The target is a TIR domain-containing protein from Alphaproteobacteria.

Target sequence: MGAHVFLSYASADRALADEITRSLGEAGLTVTRPDTIAAPTDGPSLDALKTALTNADVMIAIVPPTGTPGSNNVSFEVGAADALDKPVVAVTNDVSDAIDFGRFQPVSAKDLPDLVRHVRALLKGQ

Starting antibody Fv, with heavy and light chains each numbered sequentially: VH: QVQLVQSEAEVKKPGSSVKVSCKASGGTDSLYIISWVRQAPGQGLEWMGGILPLFDKANYAQKFQGRVTITADKSTSTAYMELSSLRSEDTAVYYCAREDHVPYYSRLWRIPYWGQGTLVTVSS VL: DIQMTQSPSSLSASVGDRVTITCRASQSIRKYLNWYQQKPGKAPKLLIYAASKLQSGVPSRFSGSGSGTDFTLTISSLQPEDFATYYCQQSYNRPLTFGQGTKVEIK

In silico complex, binder last:
Amino acid sequence: MGAHVFLSYASADRALADEITRSLGEAGLTVTRPDTIAAPTDGPSLDALKTALTNADVMIAIVPPTGTPGSNNVSFEVGAADALDKPVVAVTNDVSDAIDFGRFQPVSAKDLPDLVRHVRALLKGQ
Amino acid sequence: QVQLVQSEAEVKKPGSSVKVSCKASGGTDSLYIISWVRQAPGQGLEWMGGILPLFDKANYAQKFQGRVTITADKSTSTAYMELSSLRSEDTAVYYCAREDHVPYYSRLWRIPYWGQGTLVTVSS
Amino acid sequence: DIQMTQSPSSLSASVGDRVTITCRASQSIRKYLNWYQQKPGKAPKLLIYAASKLQSGVPSRFSGSGSGTDFTLTISSLQPEDFATYYCQQSYNRPLTFGQGTKVEIK
Repeated sequence: MGAHVFLSYASADRALADEITRSLGEAGLTVTRPDTIAAPTDGPSLDALKTALTNADVMIAIVPPTGTPGSNNVSFEVGAADALDKPVVAVTNDVSDAIDFGRFQPVSAKDLPDLVRHVRALLKGQ
Repeated sequence: QVQLVQSEAEVKKPGSSVKVSCKASGGTDSLYIISWVRQAPGQGLEWMGGILPLFDKANYAQKFQGRVTITADKSTSTAYMELSSLRSEDTAVYYCAREDHVPYYSRLWRIPYWGQGTLVTVSS
Repeated sequence: DIQMTQSPSSLSASVGDRVTITCRASQSIRKYLNWYQQKPGKAPKLLIYAASKLQSGVPSRFSGSGSGTDFTLTISSLQPEDFATYYCQQSYNRPLTFGQGTKVEIK
């Protein structure tokens, strides 16, 4: 089966999340997102989220500014992935930020091909 | 305002088991791990293992693999550590501790909250 | 497992002294290092996380520095309540590991 990516993001970053999803899909990767595991009217159950995180081979997190709506959800999902021993790759608009995600340095939101290369290298190493 | 209250001190014979409880109160919906750290008399701190209660996922230090079992009961907010095949070298204070994930750091966990400790004495 | 080595094992100091404690990791742990203070009969107390960030409620005379493998805890002006044992702890990989401790005693 293709590798599974969980994409964590706050709603304000939906446009970037759509671009990342497209780029990963073109690379043959399966992408699960909070909005794709939810019922249309109900958001995801805790069980659905736990299943998606458990099945993921890697997480990509789009780093929101602190205090942005949904930023607590991203932080929760990143912490859960780390506690489940899942690799995390951070995507940020400001790579000079002090935020440190995953086993790799943060990847610029302006360089999606580099993001895809990082994810593929991580998956190949496991 | 997170508080961790542990069960009382115990005296055990070699070869038996001990189960120490850790009841958490206060706190928020934040993600956390309940870890167990022991300290033999006059010695340093030794991490034994921990549990992520939300996912019922426990991890153990290799030294204790096979002798320690860590569980959590979410309905009572209580974690348990059971150590089997006790030896005199297991005499120690056993701490439960709550690890919090530092936001926006993927691998950083800190331990701001500790239980009062439970002395387990193993003697014949 | 990542080994954490503290230096010195103990030291004697007077109130007002500048105290420096070092911690070395057996491999790079980037900035994933925490410092704790422990007094006899008490649980450890978190002082510093992420190598240099001061935990809420900890006096500013405590500071941490370092990255990679070499880390330092500094007490700029030792107070009577600072006589204790200090531990570093890496949070880079599991199992979590602690240094052996540094006992700061009154001279």

All structures and binding outcomes here are computed predictions, with no measurements behind them.

Trial 1. Is the interaction with the target likely to be reinforced by tyrosine in place of heavy Leu31 and methionine in place of heavy Phe55?

Prediction: No, likely severely undermined. Leu31, in CDR-H1, rests against target Phe76, Gly79 and Ala80, while Phe55, in CDR-H2, meets target Lys50, Leu53, Ala80 and Leu84. The variant cannot be placed reliably, and either replacement could spoil the fit to these largely nonpolar helical surfaces. The starting antibody remains the working design.

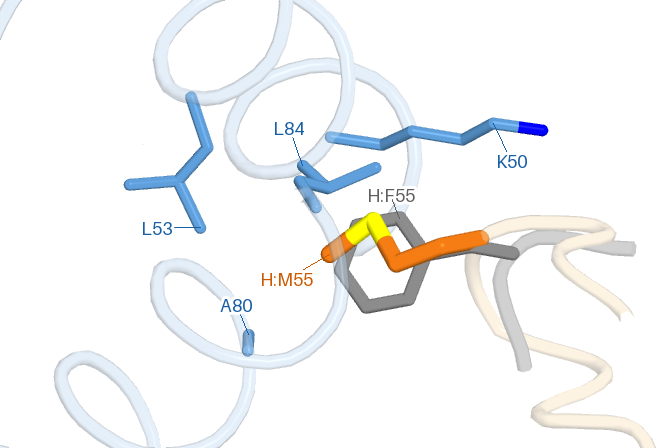
Methionine (orange) in place of heavy Phe55 (gray), with target Lys50, Leu53, Ala80 and Leu84 in blue. Only one of the repeated predictions is pictured each time, with dashes for its possible hydrogen bonds; the text follows the consensus of the predictions, so the two can differ.

Trial 2. Does threonine in place of heavy Trp109 reduce binding to the target?

Prediction: Yes, it reduces predicted binding. This CDR-H3 tryptophan covers target Gly79 and Ala83 and hydrogen-bonds to target Asp82. No dependable pose emerges with threonine, which is probably too short to do both jobs. Trp109 stays.

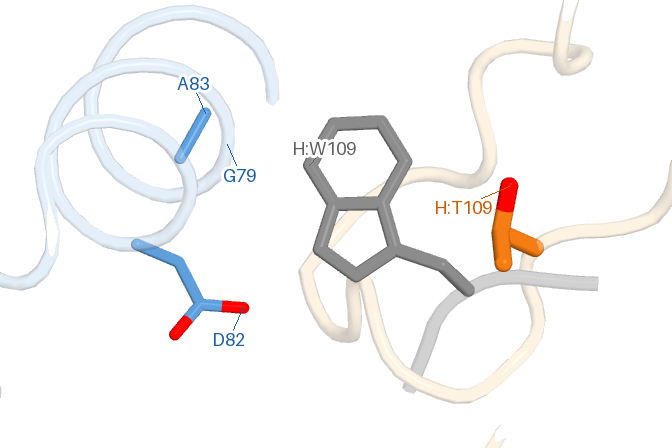
Threonine in place of heavy Trp109, with target Gly79, Asp82 and Ala83.

Trial 3. Would the variant with asparagine in place of heavy Leu52 bind less well than the working design?

Prediction: Yes, it is expected to bind far less well. Leu52, in CDR-H2, sits against target Ala83. The variant's pose is uncertain, but a polar amide is plausibly a poor partner for alanine's methyl group. Leucine is kept.

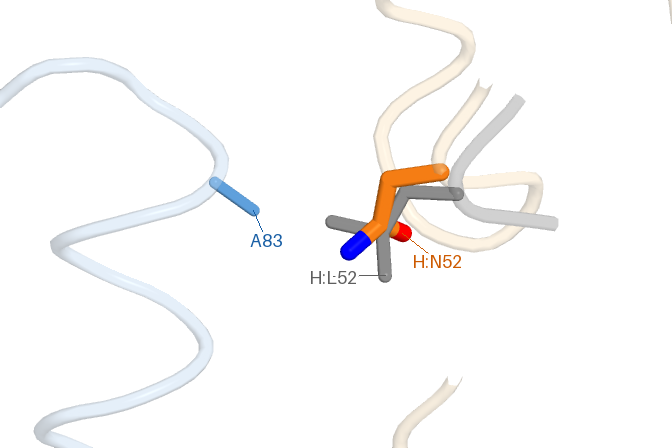
Asparagine in place of heavy Leu52, with target Ala83.

Trial 4. Is threonine in place of heavy His101 worth pursuing for binding?

Prediction: No, computed binding is worse. His101, in CDR-H3, lies against target Gly79. Glycine leaves the helix backbone exposed, and a ring may cover it better than a short, branched side chain, though there is no trustworthy pose to check. Histidine remains.

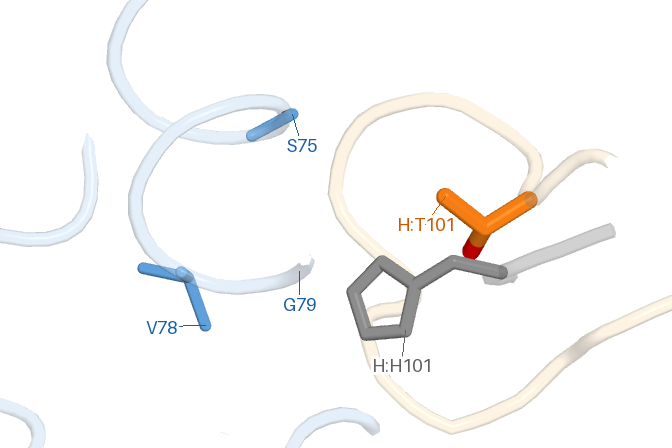
Threonine in place of heavy His101, with target Ser75, Val78 and Gly79.

Trial 5. With proline in place of heavy Tyr105, would you call the result a stronger or weaker binder?

Prediction: Stronger, as modelled. This CDR-H3 position trades contact with target Asp100 for contact with target Ile99. Heavy Tyr104 also gains packing against target Ser75, while heavy Ser106 loses it against target Phe101. Proline's nonpolar ring suits isoleucine and may hold the loop in a useful shape. Pro105 enters the working design.

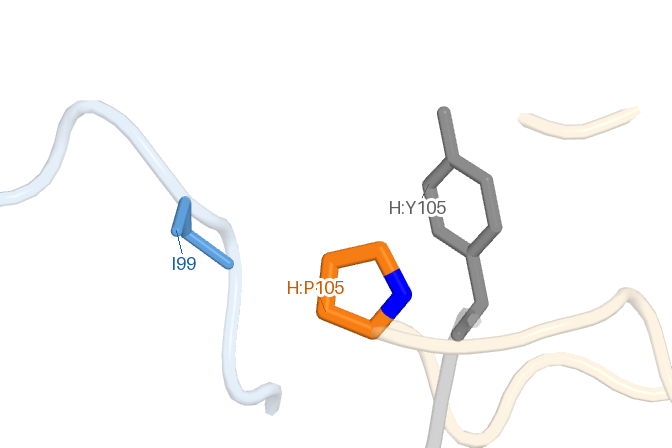
Proline in place of heavy Tyr105, with target Ile99 and the old binder overlaid on the new pose.

Trial 6. Is the interaction likely to be reinforced by asparagine in place of heavy Leu31 and methionine in place of heavy Ser106?

Prediction: No, likely greatly undermined. Leu31 fits against target Phe76, Gly79 and Ala80, whereas Ser106, in CDR-H3, only grazes target Asp100. Losing leucine's hydrophobic packing is a plausible cause, but with two replacements and no reliable pose, blame cannot be assigned. Neither is kept.

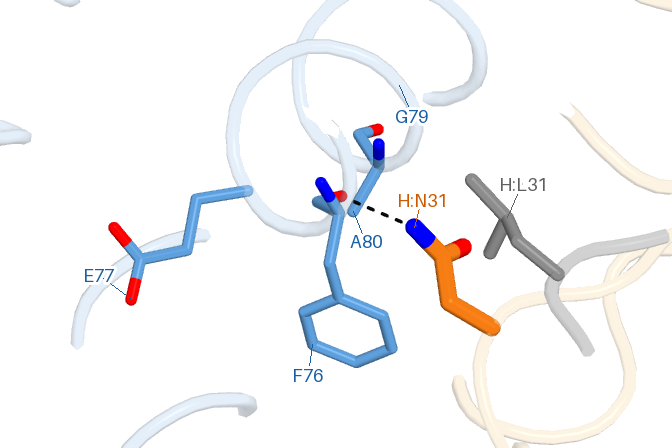
Asparagine in place of heavy Leu31, with target Phe76, Glu77, Gly79 and Ala80.

Trial 7. Does glycine in place of heavy Asp56, together with arginine in place of heavy Pro105, reduce binding?

Prediction: Yes, modelled binding falls. Position 56, in CDR-H2, has no consistent target contact either way. Arg105 exchanges proline's packing against target Ile99 for a salt bridge to target Asp100. Meanwhile, heavy Asn59 loses a hydrogen bond to the backbone of target Ala83, and light Tyr92 loses packing against target Gly102. Both replacements could loosen their loops, perhaps outweighing the new charge pair. Both are dropped.

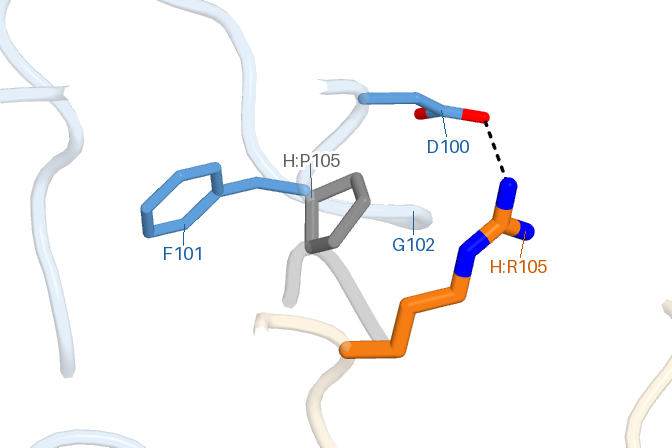
Arginine in place of heavy Pro105, with target Asp100, Phe101 and Gly102 and the old binder overlaid on the new pose.

Trial 8. Would the variant with asparagine in place of heavy Tyr104 and glycine in place of light Tyr92 bind less well than the working design?

Prediction: No, it is expected to bind about as well. Tyr104, in CDR-H3, contacts target Val63, Pro64, Val74 and Ser75, while Tyr92, in CDR-L3, meets target Gly102 and hydrogen-bonds to target Arg103. Their replacements merely brush target Ser75 and Arg103, respectively. Heavy His101 gains packing against target Ser75, which may compensate, or the rings may contribute less than their contacts suggest. The working design is unchanged.

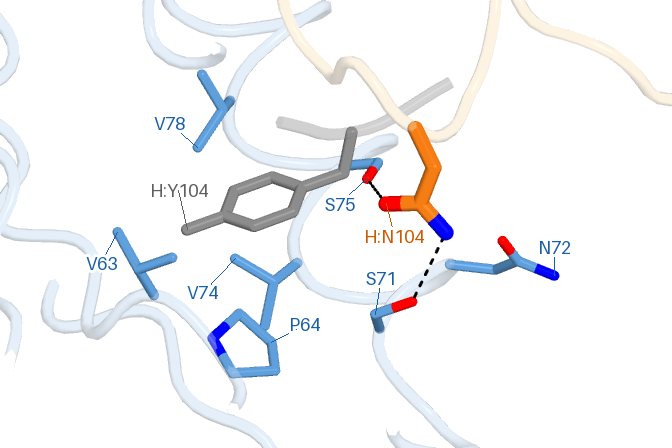
Asparagine in place of heavy Tyr104, with target residues including Val63, Pro64, Val74 and Ser75.

Trial 9. Is leucine in place of heavy Trp109 worth pursuing for binding?

Prediction: No, predicted binding is worse. Leucine gives up the packing against target Gly79 and Ala83 and the hydrogen bond to target Asp82, only skimming that aspartate and target Arg103. Light Tyr32 gains contact with Arg103, but heavy His101 slips off Gly79. Since threonine also fares worse, the broad indole ring seems to matter more than hydrophobicity alone. Tryptophan is retained.

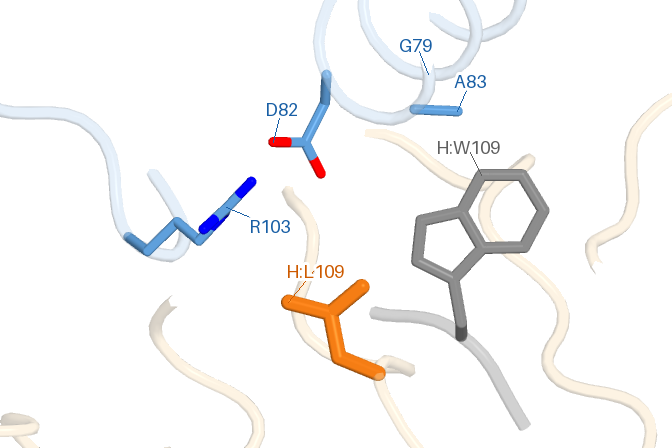
Leucine in place of heavy Trp109, with target Gly79, Asp82, Ala83 and Arg103.

Trial 10. With serine in place of heavy Arg107, would you expect a stronger or weaker binder?

Prediction: Stronger, as computed. In the working design, this CDR-H3 arginine forms a salt bridge with target Asp82 and lies against target Arg103 and Phe104, bringing positive charges close together. Serine makes only glancing contact with target Val78 and Gly102. The salt bridge to target Asp100 also passes from light Arg30 to light Lys31. Relief of repulsion may outweigh the lost pairing with Asp82. Ser107 is carried forward.

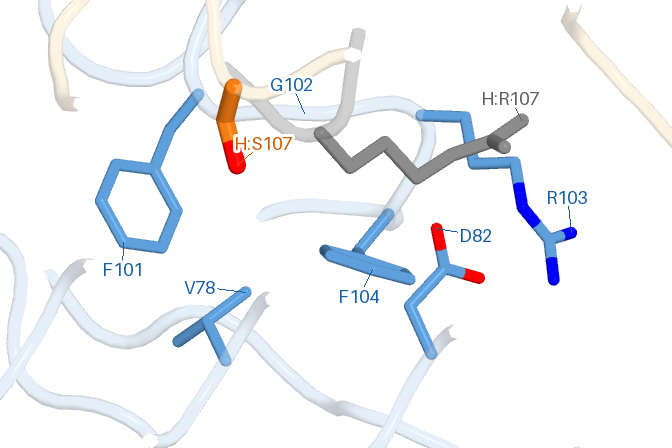
Serine in place of heavy Arg107, with target residues including Val78, Asp82, Gly102, Arg103 and Phe104.

Trial 11. Is the interaction likely to be reinforced by glycine in place of heavy Pro103 and phenylalanine in place of heavy Ser106?

Prediction: Yes, likely reinforced. Both CDR-H3 positions stay at the fringe: 103 grazes target Ser75 before and after, and 106 shifts its faint contacts from target Asp100 and Gly102 to Asp100 and Phe101. Losses elsewhere include heavy Tyr104's packing against Phe101, so the contacts do not explain the gain. Both replacements join the working design, their separate contributions unknown.

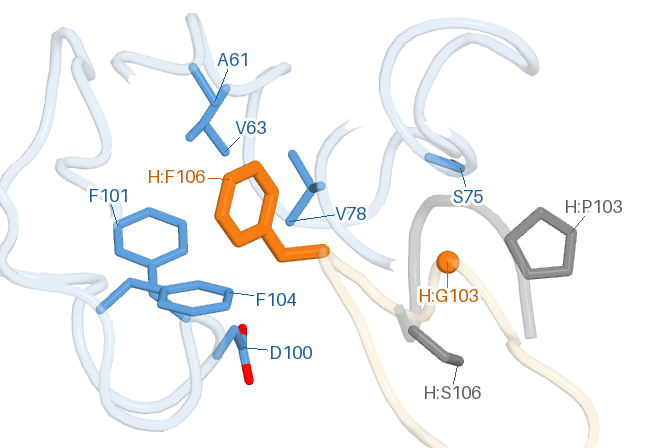
Phenylalanine in place of heavy Ser106 and glycine in place of heavy Pro103, with target Ser75, Asp100 and Phe101 and the old binder overlaid on the new pose.

Trial 12. Does alanine in place of heavy Leu31 reduce binding?

Prediction: Yes, it sharply reduces predicted binding. Alanine still meets target Phe76, Gly79 and Ala80, but heavy Leu54 loses its packing and backbone hydrogen bond with target Lys50. New contacts, including a hydrogen bond from heavy Ser107 to target Asp82, do not rescue it. A methyl group probably buries too little surface, even among the same neighbours. Leu31 stays.

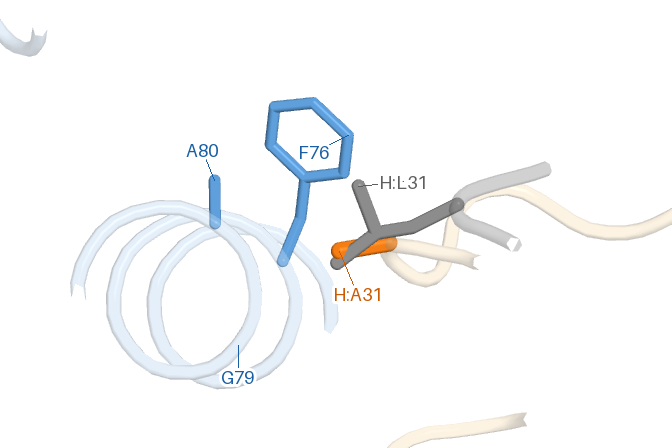
Alanine in place of heavy Leu31, with target Phe76, Gly79 and Ala80.

Trial 13. Would the variant with glutamate in place of heavy Phe55 bind less well than the working design?

Prediction: Yes, it is expected to bind much less well. The phenyl ring nestles among target Lys50, Leu53, Ala80 and Leu84. Glutamate yields no convincing pose, and burying its charge probably costs more than pairing with the lysine could repay. Phenylalanine remains.

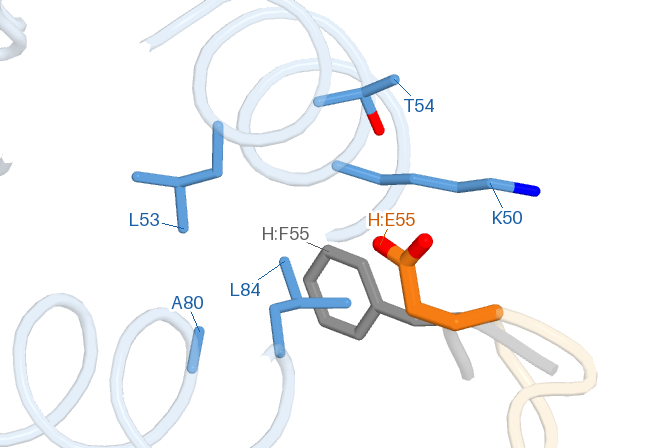
Glutamate in place of heavy Phe55, with target Lys50, Leu53, Thr54, Ala80 and Leu84.

Trial 14. Is tyrosine in place of heavy Leu31, on its own, worth pursuing for binding?

Prediction: No, computed binding is far worse. Leucine's fit against target Phe76, Gly79 and Ala80 gives way to an uncertain pose, even with heavy Phe55 intact. Tyrosine may be too bulky where alanine is too small and asparagine too polar. The replacement is discarded.

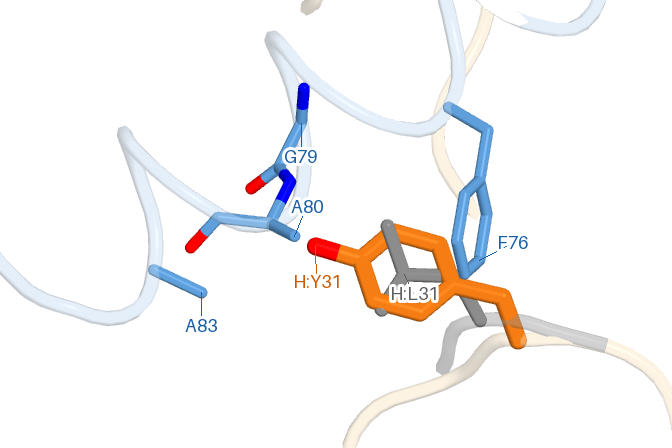
Tyrosine in place of heavy Leu31, with target Phe76, Gly79, Ala80 and Ala83.

Trial 15. With glycine in place of heavy Leu52 and aspartate in place of heavy Gly103, would you call the result a stronger or weaker binder?

Prediction: Much weaker, as modelled. Leu52 rests against target Ala83 and Leu84, whereas glycine makes no lasting contact. Asp103 stays peripheral, brushing target Asn72 as well as Ser75. The pose shifts, and heavy Phe55 loses target Leu53. Lost hydrophobic packing would agree with trial 3, though aspartate may contribute. Neither replacement is adopted.

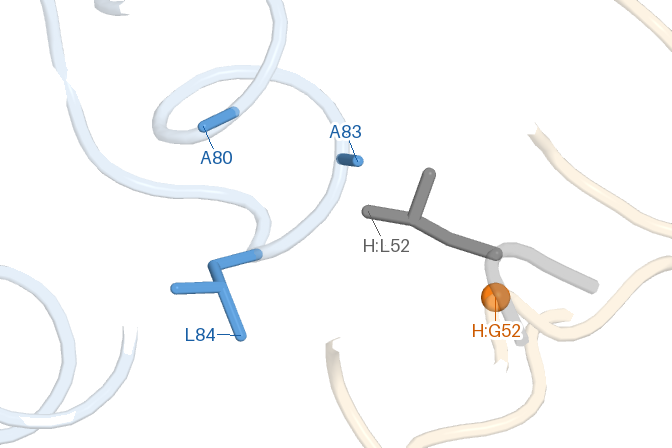
Glycine in place of heavy Leu52, with target Ala80, Ala83 and Leu84.

The best design overall comes from trial 11 and carries heavy Gly103, Pro105, Phe106 and Ser107. It is predicted to bind far better than the starting antibody, with moderate confidence in its modelled interface.

Final sequence: VH: QVQLVQSEAEVKKPGSSVKVSCKASGGTDSLYIISWVRQAPGQGLEWMGGILPLFDKANYAQKFQGRVTITADKSTSTAYMELSSLRSEDTAVYYCAREDHVGYPFSLWRIPYWGQGTLVTVSS VL: DIQMTQSPSSLSASVGDRVTITCRASQSIRKYLNWYQQKPGKAPKLLIYAASKLQSGVPSRFSGSGSGTDFTLTISSLQPEDFATYYCQQSYNRPLTFGQGTKVEIK

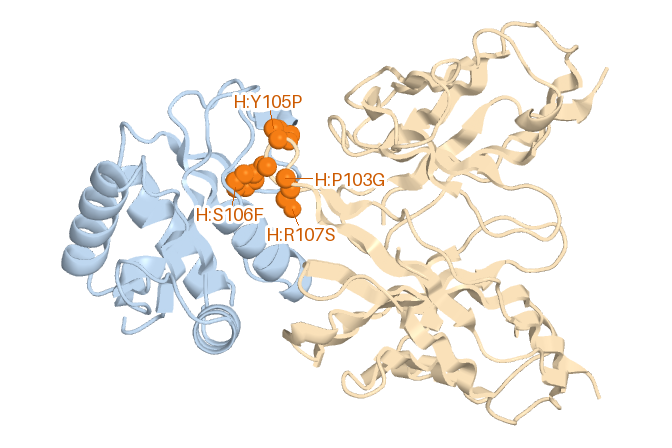
The final complex, with the target pale blue, the binder pale orange and side chains that differ from the start as orange spheres.

Against this target, the predictions favor well-fitted hydrophobic side chains on the helices: heavy Leu31 against target Phe76, Gly79 and Ala80, heavy Leu52 against target Ala83 and Leu84, and heavy Phe55 beside target Leu53. They also favor the rings of heavy His101 and Trp109 over target Gly79.

The room for improvement appears in CDR-H3, where the predictions prefer proline at 105, small neutral serine over arginine at 107, and glycine at 103 paired with phenylalanine at 106. Heavy Tyr104 and light Tyr92 tolerate joint replacement. The predictions argue against shrinking or enlarging heavy Leu31, putting polar or charged groups on the hydrophobic patch, removing the rings over target Gly79, or placing positive charge beside target Arg103.